# Side-chain substitutions in a minibinder against a Hymenobacteraceae CHAP domain-containing protein

The binder covers a surface made largely of loops, with short stretches of helix and strand, on a CHAP domain-containing protein from Hymenobacteraceae. This surface presents methionine and aromatic side chains, accessible backbone groups, and the positive charges of lysine and arginine.

Target sequence: MYNSQIGVNERGGNNRGPEVKQYLASVNLSEGYAWCGAFANWVMKQCGMQAPKGAAMAMAWFPNSKTIWKRSRKDNATPQRGDLFALYYNSLGRIGHVGFIEKWDYGDGYAITVEGNTNDAGSREGDGVYRKRRLIRQLYAVSDWITASGGGALNL

Starting binder, 66 residues: MDYDFEGELSDEELLLALASLIARKRVTPSELAYAKAYLDRAKREGVSPSAARKLERAIKRYEAEQ

The predicted pose of the binder on its target:
Amino acid sequence: MYNSQIGVNERGGNNRGPEVKQYLASVNLSEGYAWCGAFANWVMKQCGMQAPKGAAMAMAWFPNSKTIWKRSRKDNATPQRGDLFALYYNSLGRIGHVGFIEKWDYGDGYAITVEGNTNDAGSREGDGVYRKRRLIRQLYAVSDWITASGGGALNL
Amino acid sequence: MDYDFEGELSDEELLLALASLIARKRVTPSELAYAKAYLDRAKREGVSPSAARKLERAIKRYEAEQ
Repeated sequence: MYNSQIGVNERGGNNRGPEVKQYLASVNLSEGYAWCGAFANWVMKQCGMQAPKGAAMAMAWFPNSKTIWKRSRKDNATPQRGDLFALYYNSLGRIGHVGFIEKWDYGDGYAITVEGNTNDAGSREGDGVYRKRRLIRQLYAVSDWITASGGGALNL
Repeated sequence: MDYDFEGELSDEELLLALASLIARKRVTPSELAYAKAYLDRAKREGVSPSAARKLERAIKRYEAEQ
């Protein structure tokens, strides 16, 4: 599901556009608000998977019971396609961004992600839905919402 | 502040977490908008009235100070 959204861009101002409006509507918000959590919620709902209450807030995606990997922890499971990653924002003092893991390449030290409310580094385009390459050491946590949803095939 | 929680947030926990962020003035504009939308729904459905009142008071105080 999220692969069909790669290339969606904000239109008509920050955090706006027909697709962004749809993501925000899935969490009962009008456009004009940060939407990384709303994007994740929309994708999971389209796939018939579970999402947390408060999915608009990135931190809601990372209860300890669903967190399978943390940067600060030594005994981690390997993130899989469809798992959610977190970024911690020091300015907020909490998790401030969420997106999807597409590929976990521990040997090369990076993950391929798909995420909303972000941009392509070096791009002149505004925020959108992008596939990105992120250093694993920069990720804060990864949660698994797929296994709890019955372990069915995820159509991402 | 890190909201370290074991299970998925309940309605009550989410209302209280939002109230805490707002009371401590650590809320983003997007989170404030979500808090208001969620409060309206919680009041309409009668969900967790005590927590909803705490959130409502936090929002009112926050906006009075802006």

The starting binder lays its N-terminal loop along the target, making backbone hydrogen bonds with target Asn64 and Ser65. Its first two helices flank target Met57 and Arg94, and helix 2 extends to target Leu29 and Tyr33.

All structures and binding effects described here are computed, not measured. Each candidate is built from and compared with the template, the best design so far. Residues belong to the binder unless identified as the target's.

## 1. Glu6→Lys

Glu6→Lys, in the N-terminal loop, is predicted to weaken binding and is not kept. Glu6 hydrogen-bonds to target Asn64 and Ser65 through its backbone, whereas the lysine candidate cannot be placed reliably. Lysine has the same backbone groups, so the cost may come from adding positive charge near target Lys66.

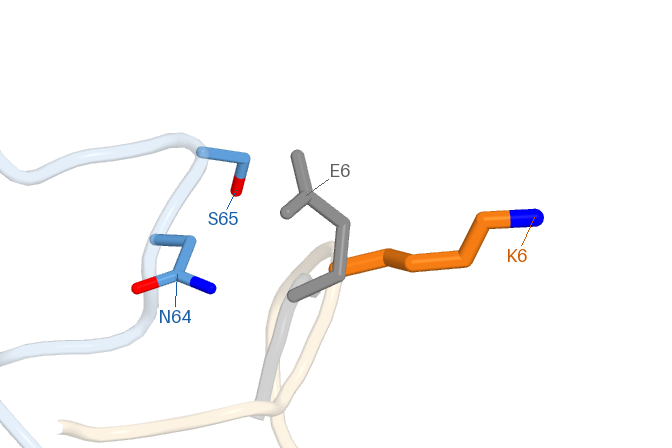
Glu6→Lys beside target Asn64 and Ser65, with the old side chain in gray, the new one in orange and target residues in blue. Throughout, dashed lines are the polar contacts of just the one model drawn; the description keeps to bonds found in a majority of the models.

## 2. Met1→Asn

The Met1→Asn candidate outperforms the template in silico and replaces it. Methionine only grazes target Gly93 and Arg94, while asparagine rests against target Tyr140. The smaller, polar residue may seat the chain end better, although Glu8 loses its salt bridge to target Lys66.

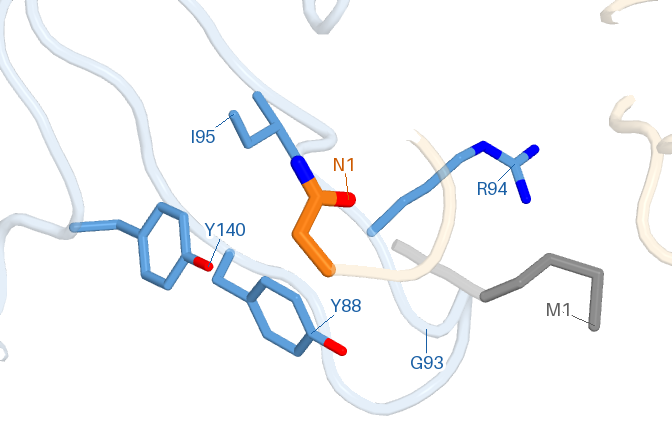
Met1→Asn near target Tyr88, Gly93, Arg94 and Tyr140, with the old binder overlaid on the new pose.

## 3. Glu8→Thr

With Glu8→Thr, the binder is predicted to bind far more weakly, so the template stands. The loop glutamate lies against target Lys66 and Trp145, but threonine reaches only the tryptophan. A new salt bridge between Asp11 and target Lys53 does not compensate. Threonine's short, branched side chain may fit this stretch of loop poorly.

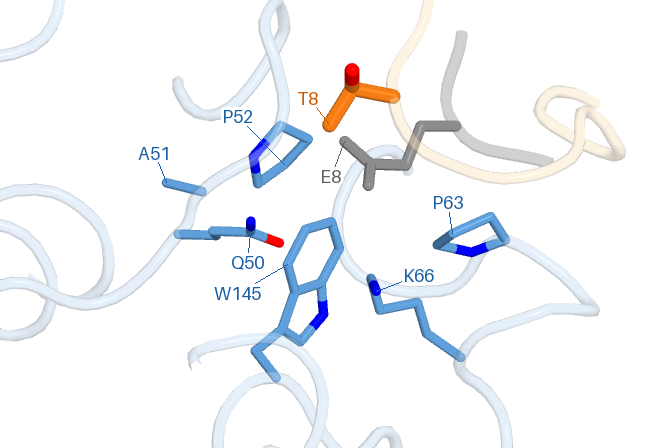
Glu8→Thr with target Pro63, Lys66 and Trp145 among its neighbors.

## 4. Tyr3→His, Ser30→Thr, Glu31→Asn and Tyr38→Leu

Together, Tyr3→His, Ser30→Thr, Glu31→Asn and Tyr38→Leu underperform in silico and are dropped. Residue 3 moves from target Met59 and Arg94 to target Tyr88 and Tyr140. In helix 2, Thr30 preserves the serine's contacts, and Leu38 finds no lasting partner. Asn31 gives up packing against target Met57 and offers target Arg94 a hydrogen bond in place of a salt bridge. A looser hold on that arginine is a plausible cause, but no single substitution can be blamed.

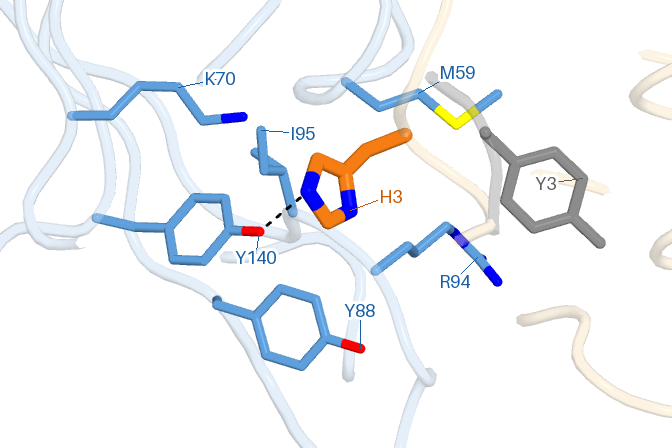
Tyr3→His amid target Met59, Tyr88, Arg94 and Tyr140.

## 5. Tyr3→Asn, Phe5→Tyr, Thr28→Val and Ser30→Asn

The combination of Tyr3→Asn, Phe5→Tyr, Thr28→Val and Ser30→Asn is predicted to be very harmful and is discarded. In the template, Tyr3 meets target Met59 and Arg94, the Phe5 backbone pairs with target Asn64, Thr28 touches target Leu92, and Ser30 hydrogen-bonds to the backbone of target Ala34. The candidate has no dependable bound structure, leaving it unclear which of these interactions suffer.

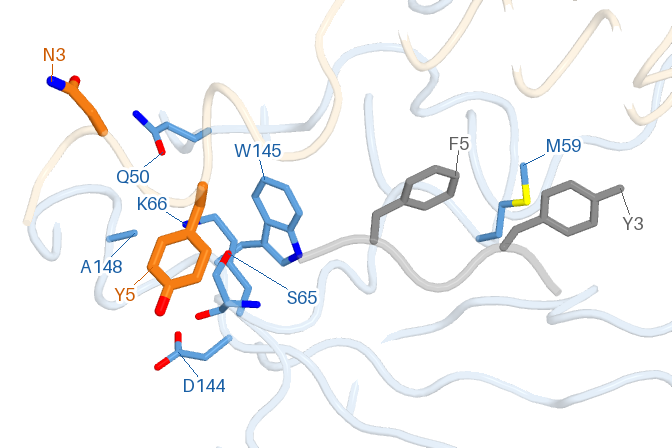
Phe5→Tyr and Tyr3→Asn overlaid on the earlier pose, near target Met59, Ser65, Lys66 and Trp145.

## 6. Ser20→Asp

Ser20→Asp, in helix 1, is predicted to strengthen binding and enters the template. Neither residue makes a persistent contact with the target, so contacts do not explain the gain. Longer-range attraction to the site's basic residues is one possibility.

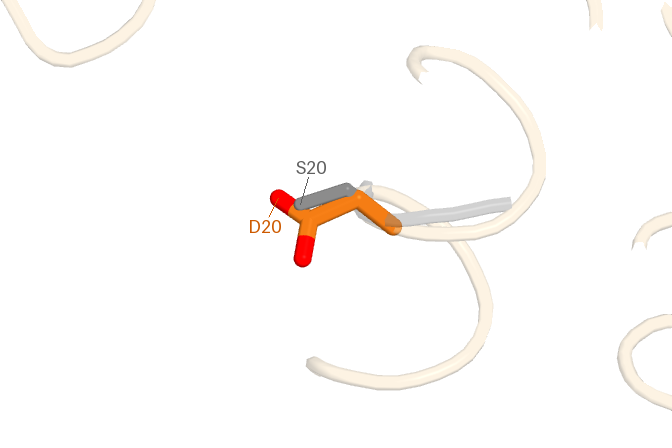
Ser20→Asp, with no target residue close enough to be drawn.

## 7. Leu21→Ala

The Leu21→Ala candidate underperforms by a wide margin in silico, and leucine stays. Leu21 projects from helix 1 against target Arg94, and with alanine the binder's placement becomes uncertain. Arginine has a hydrocarbon stem that nonpolar groups can cover, and a methyl group alone probably leaves that space underfilled.

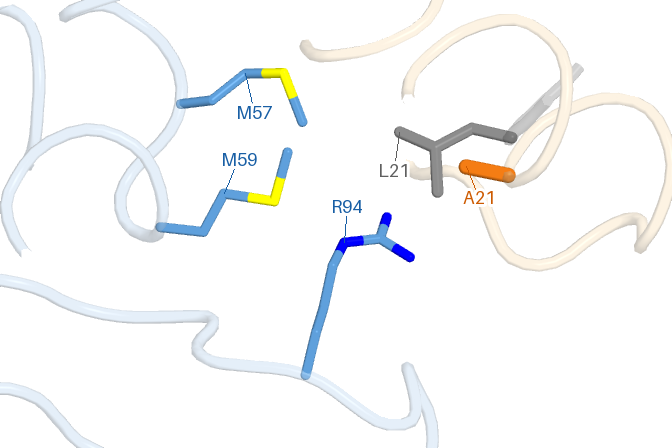
Leu21→Ala facing target Met57, Met59 and Arg94.

## 8. Arg41→Leu

Arg41→Leu is predicted to be harmless but of no clear benefit, so the template is unchanged. The helix 2 arginine only brushes target Asn28, and leucine makes no sustained contact. In this template, the position appears to contribute little.

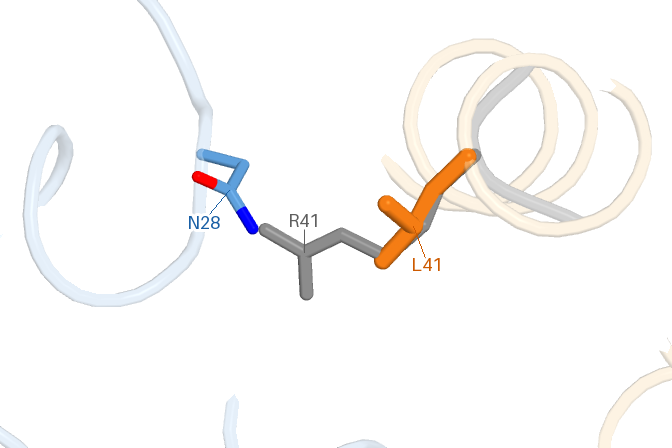
Arg41→Leu near target Asn28.

## 9. Leu21→Gln

Much weaker binding is predicted for Leu21→Gln, which is rejected. Leucine leans on target Arg94, whereas the glutamine candidate settles into no well-defined complex. The two side chains are similar in size, which suggests that nonpolar character matters here as well as volume.

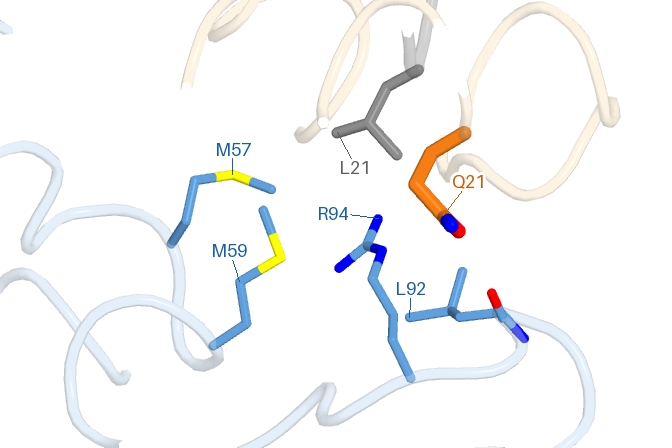
Leu21→Gln beside target Met57, Met59, Leu92 and Arg94.

## 10. Asn1→Met

The reversion Asn1→Met is predicted to weaken binding, and asparagine remains. In the current template, Asn1 sits against target Tyr88. Methionine holds no stable contact, and the backbone hydrogen bond between Asp2 and target Gly93 disappears. This agrees with candidate 2 in suggesting that asparagine helps position the terminus.

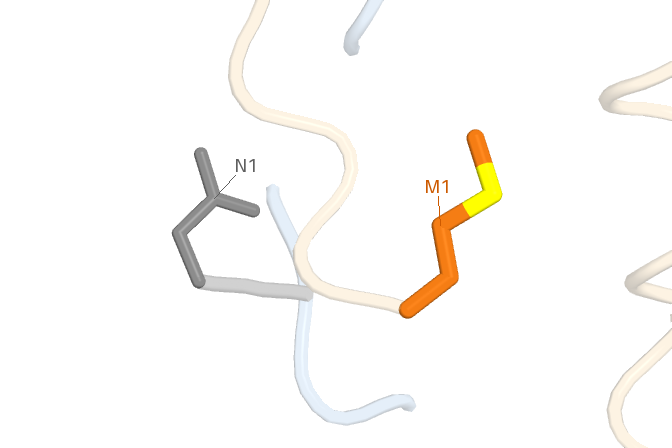
Asn1→Met, with the old binder overlaid on the new pose and no target residue near enough to be drawn.

## 11. Leu21→Tyr

Leu21→Tyr is predicted to be strongly harmful and is not adopted. Tyrosine keeps the contact with target Arg94 and also reaches target Met59. However, Phe5 loses that methionine, Tyr3 loses that arginine, and Asp2 no longer hydrogen-bonds to target Gly93. The larger ring seems to gain its contact by displacing the binder's own N-terminal loop.

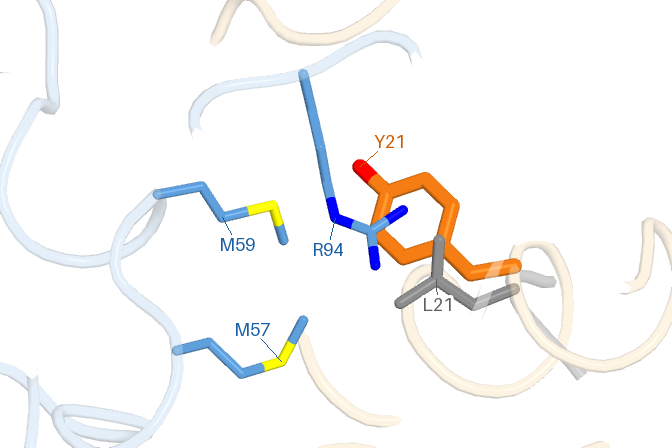
Leu21→Tyr next to target Met57, Met59 and Arg94.

## 12. Gly7→Tyr, Glu8→Gln, Leu9→Met and Arg41→Leu

A candidate carrying Gly7→Tyr, Glu8→Gln, Leu9→Met and Arg41→Leu greatly underperforms in silico and is set aside. Tyr7 reaches target Lys66, but Gln8 leaves target Lys66 and Trp145, and residue 9 remains marginal. Earlier in the loop, Asp2 loses its hydrogen bond to target Gly93, and Tyr3 comes away from target Met59 and Arg94. Because Arg41→Leu alone is about neutral, the loop substitutions are the likelier cause, though their effects cannot be separated.

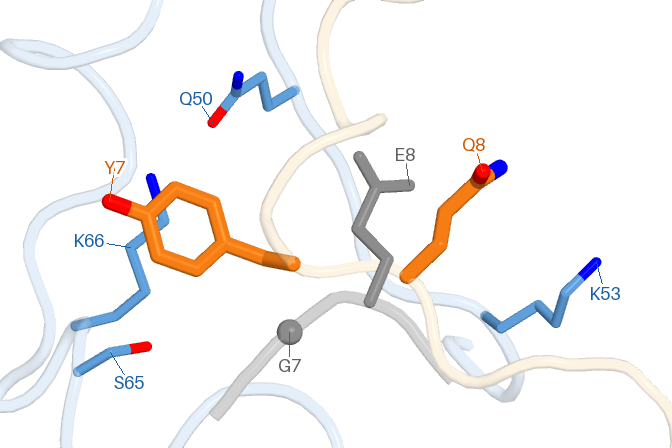
Gly7→Tyr and Glu8→Gln near target Gln50, Lys53, Ser65 and Lys66, with the old binder overlaid on the new pose.

## 13. Glu8→Pro

The Glu8→Pro candidate is predicted to bind more tightly and becomes the template. Proline stays against target Trp145 and exchanges target Lys66 for target Pro63. Its nonpolar ring suits these partners and may also stiffen the loop in a useful shape. Since both proline and threonine give up the lysine, with opposite outcomes, that contact is unlikely to be decisive.

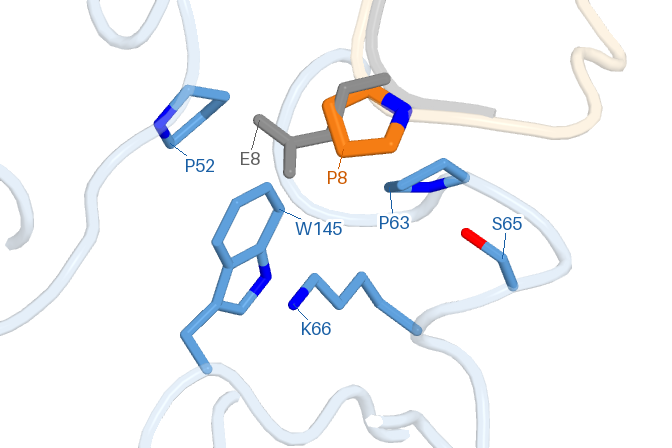
Glu8→Pro with target Pro52, Pro63, Ser65, Lys66 and Trp145.

## 14. Thr28→Glu

Thr28→Glu is predicted to weaken binding sharply, so threonine is retained. Thr28 lies in the loop between helices 1 and 2, at the edge of contact with target Leu92 and Arg94. The glutamate candidate yields no trustworthy pose, and such light contacts do not explain so large a loss.

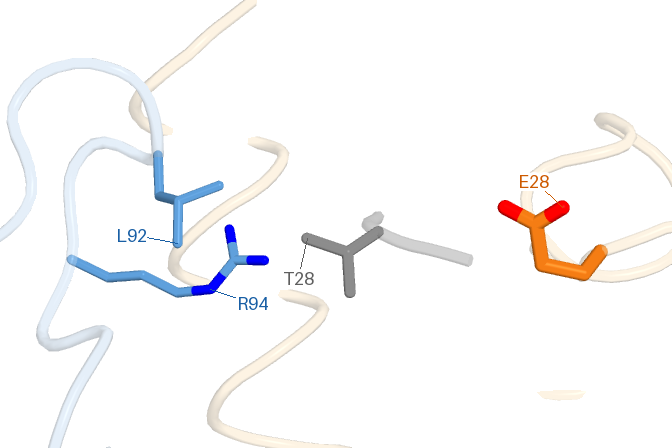
Thr28→Glu overlaid on the earlier pose, near target Leu92 and Arg94.

## 15. Tyr3→Leu

In silico, Tyr3→Leu underperforms the template and is not carried forward. Tyrosine spans target Met59 and Arg94, while leucine reaches only the methionine. Packing is also lost between Asn1 and target Tyr88, Asp2 and target Gly93, and Phe5 and target Met59. The broad tyrosine ring may therefore steady its neighbors as well.

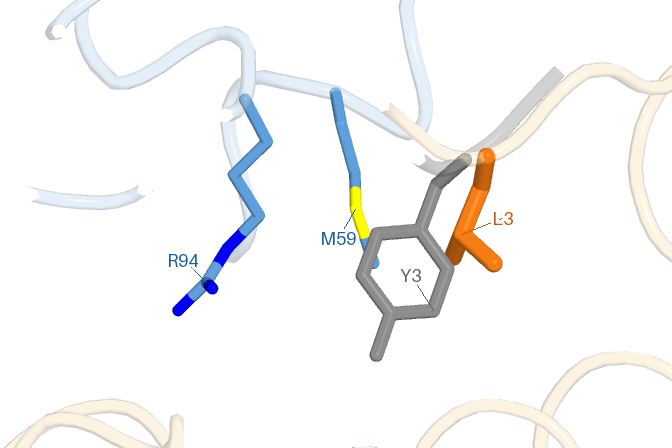
Tyr3→Leu beside target Met59 and Arg94.

## 16. Leu18→Phe, Leu21→Val, Arg26→Gln and Tyr34→Arg

With Leu18→Phe, Leu21→Val, Arg26→Gln and Tyr34→Arg, the binder is predicted to bind much more weakly, and none is kept. In the template, Leu18 covers target Met57, Leu21 meets target Arg94, and Arg26 hydrogen-bonds to target Leu92 and Arg94. Tyr34 nestles among target Leu29, Gly54, Ala56 and Met57. A charge in that largely nonpolar patch could be costly, but the candidate's binding mode is unresolved and any of the substitutions may contribute.

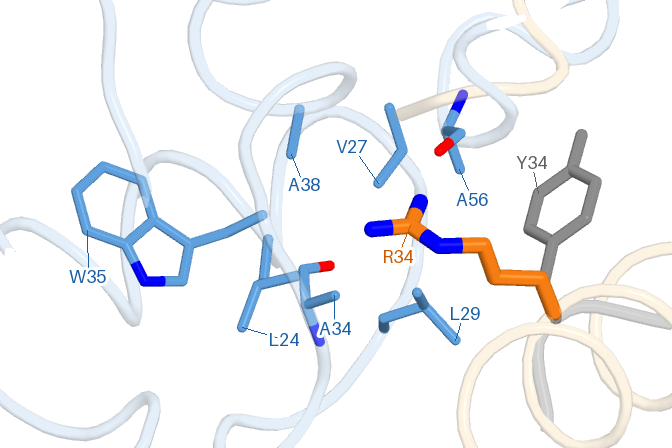
Tyr34→Arg overlaid on the earlier pose, near target Leu29, Ala34, Trp35 and Ala56.

## 17. Glu31→Arg

The charge reversal Glu31→Arg is predicted to be highly harmful, leaving the template as it is. From helix 2, Glu31 lies against target Met57 and forms a salt bridge with target Arg94. No reliable complex emerges with arginine, probably because an attractive pair becomes a repulsive one. Candidate 4, which loses the same bridge among other changes, is consistent with this reading.

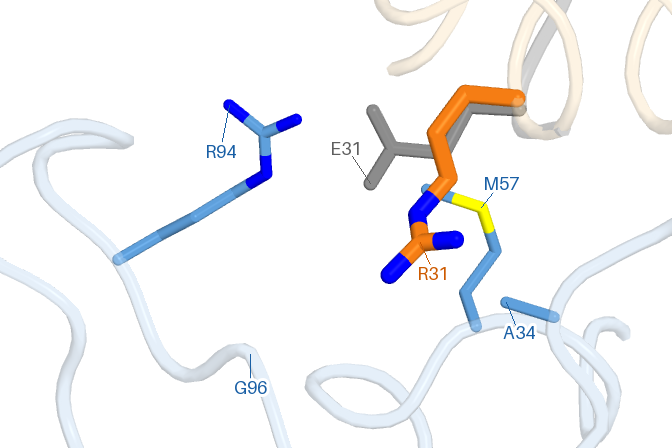
Glu31→Arg overlaid on the earlier pose, near target Ala34, Met57, Arg94 and Gly96.

## 18. Tyr3→Arg

Tyr3→Arg underperforms severely in silico, and tyrosine stays. Arginine abandons target Met59 and Arg94 without finding another steady partner. Asn1 and Asp2 lose packing, and Asp4 loses its hydrogen bond to target Asn64. Repulsion from target Arg94 may explain why this costs more than leucine does.

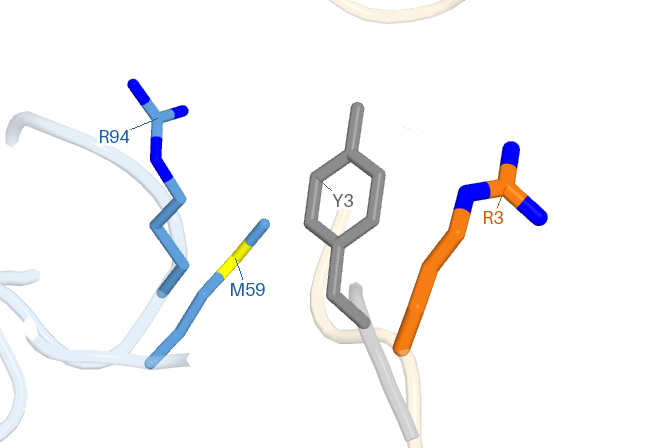
Tyr3→Arg with target Met59 and Arg94.

## 19. Glu6→Asp, Ala17→Phe, Leu21→Ala and Ala37→Val

Jointly, Glu6→Asp, Ala17→Phe, Leu21→Ala and Ala37→Val are predicted to be helpful, and all enter the template. Asp6 preserves the backbone pairing and adds a hydrogen bond to target Asn64. Phe17 reaches from helix 1 to target Met57, Met59 and Arg94, where alanine has no steady contact. Val37 turns a glancing approach to target Asn28 and Leu29 into packing, while Ala21 only skims target Arg94. Elsewhere, Tyr34 shifts its hydrogen bond from target Gly54 to target Ala34, Tyr38 gains packing, and Asp2 and Leu14 lose some.

Leu21→Ala is predicted to be very harmful alone, yet it is tolerated here. Phe17, one helical turn away, may take over the leucine's role against target Arg94, although no candidate isolates its contribution.

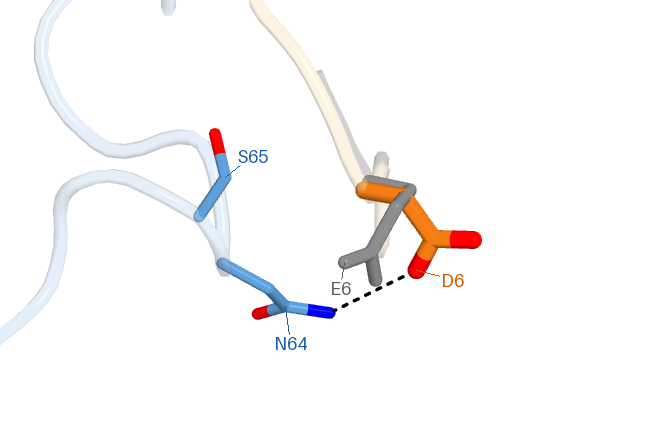
Glu6→Asp beside target Asn64 and Ser65.

## The final design and what the target favors

Candidate 19 is the best design overall and far outperforms the starting binder in silico, with a confidently modelled interface. It carries Met1→Asn, Glu6→Asp, Glu8→Pro, Ala17→Phe, Ser20→Asp, Leu21→Ala and Ala37→Val.

Final sequence: NDYDFDGPLSDEELLLFLADAIARKRVTPSELAYAKVYLDRAKREGVSPSAARKLERAIKRYEAEQ

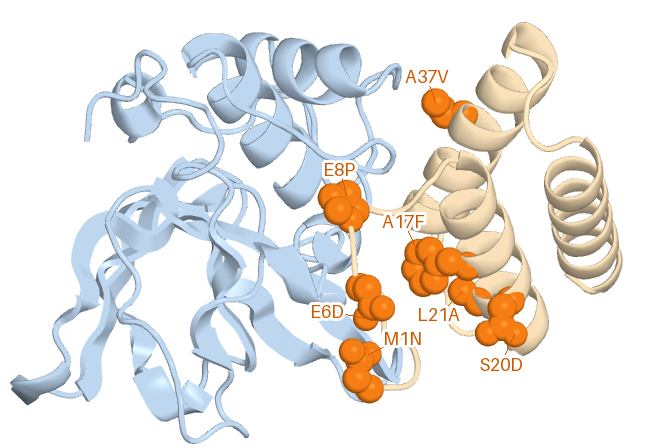
The whole final complex, with the target in pale blue, the binder in pale orange and side chains that differ from the start as orange spheres.

The predictions favor an N-terminal loop that lies closely along the target, with the backbone of Phe5 and an acidic residue 6 paired to target Asn64 and Ser65. Of the residues tried, this loop does best with asparagine at position 1, tyrosine at 3 across target Met59 and Arg94, and proline at 8 against target Pro63 and Trp145.

In the helices, they favor nonpolar cover around target Met57 and Arg94, supplied by Leu18 with either Leu21 or the Phe17 and Ala21 pair, and a glutamate at 31 to match the arginine's charge. Ser30, Tyr34, Val37 and Tyr38 extend the modelled interface, though none is tested alone. Asp20 is favored without any steady contact.

The predictions disfavor positive charge at positions 3, 6 and 31, threonine at 8 and glutamate at 28. They also disfavor replacing Leu21 on its own with a small, polar or bulky aromatic residue, and gaining a local contact at the expense of the N-terminal loop's hold on the target.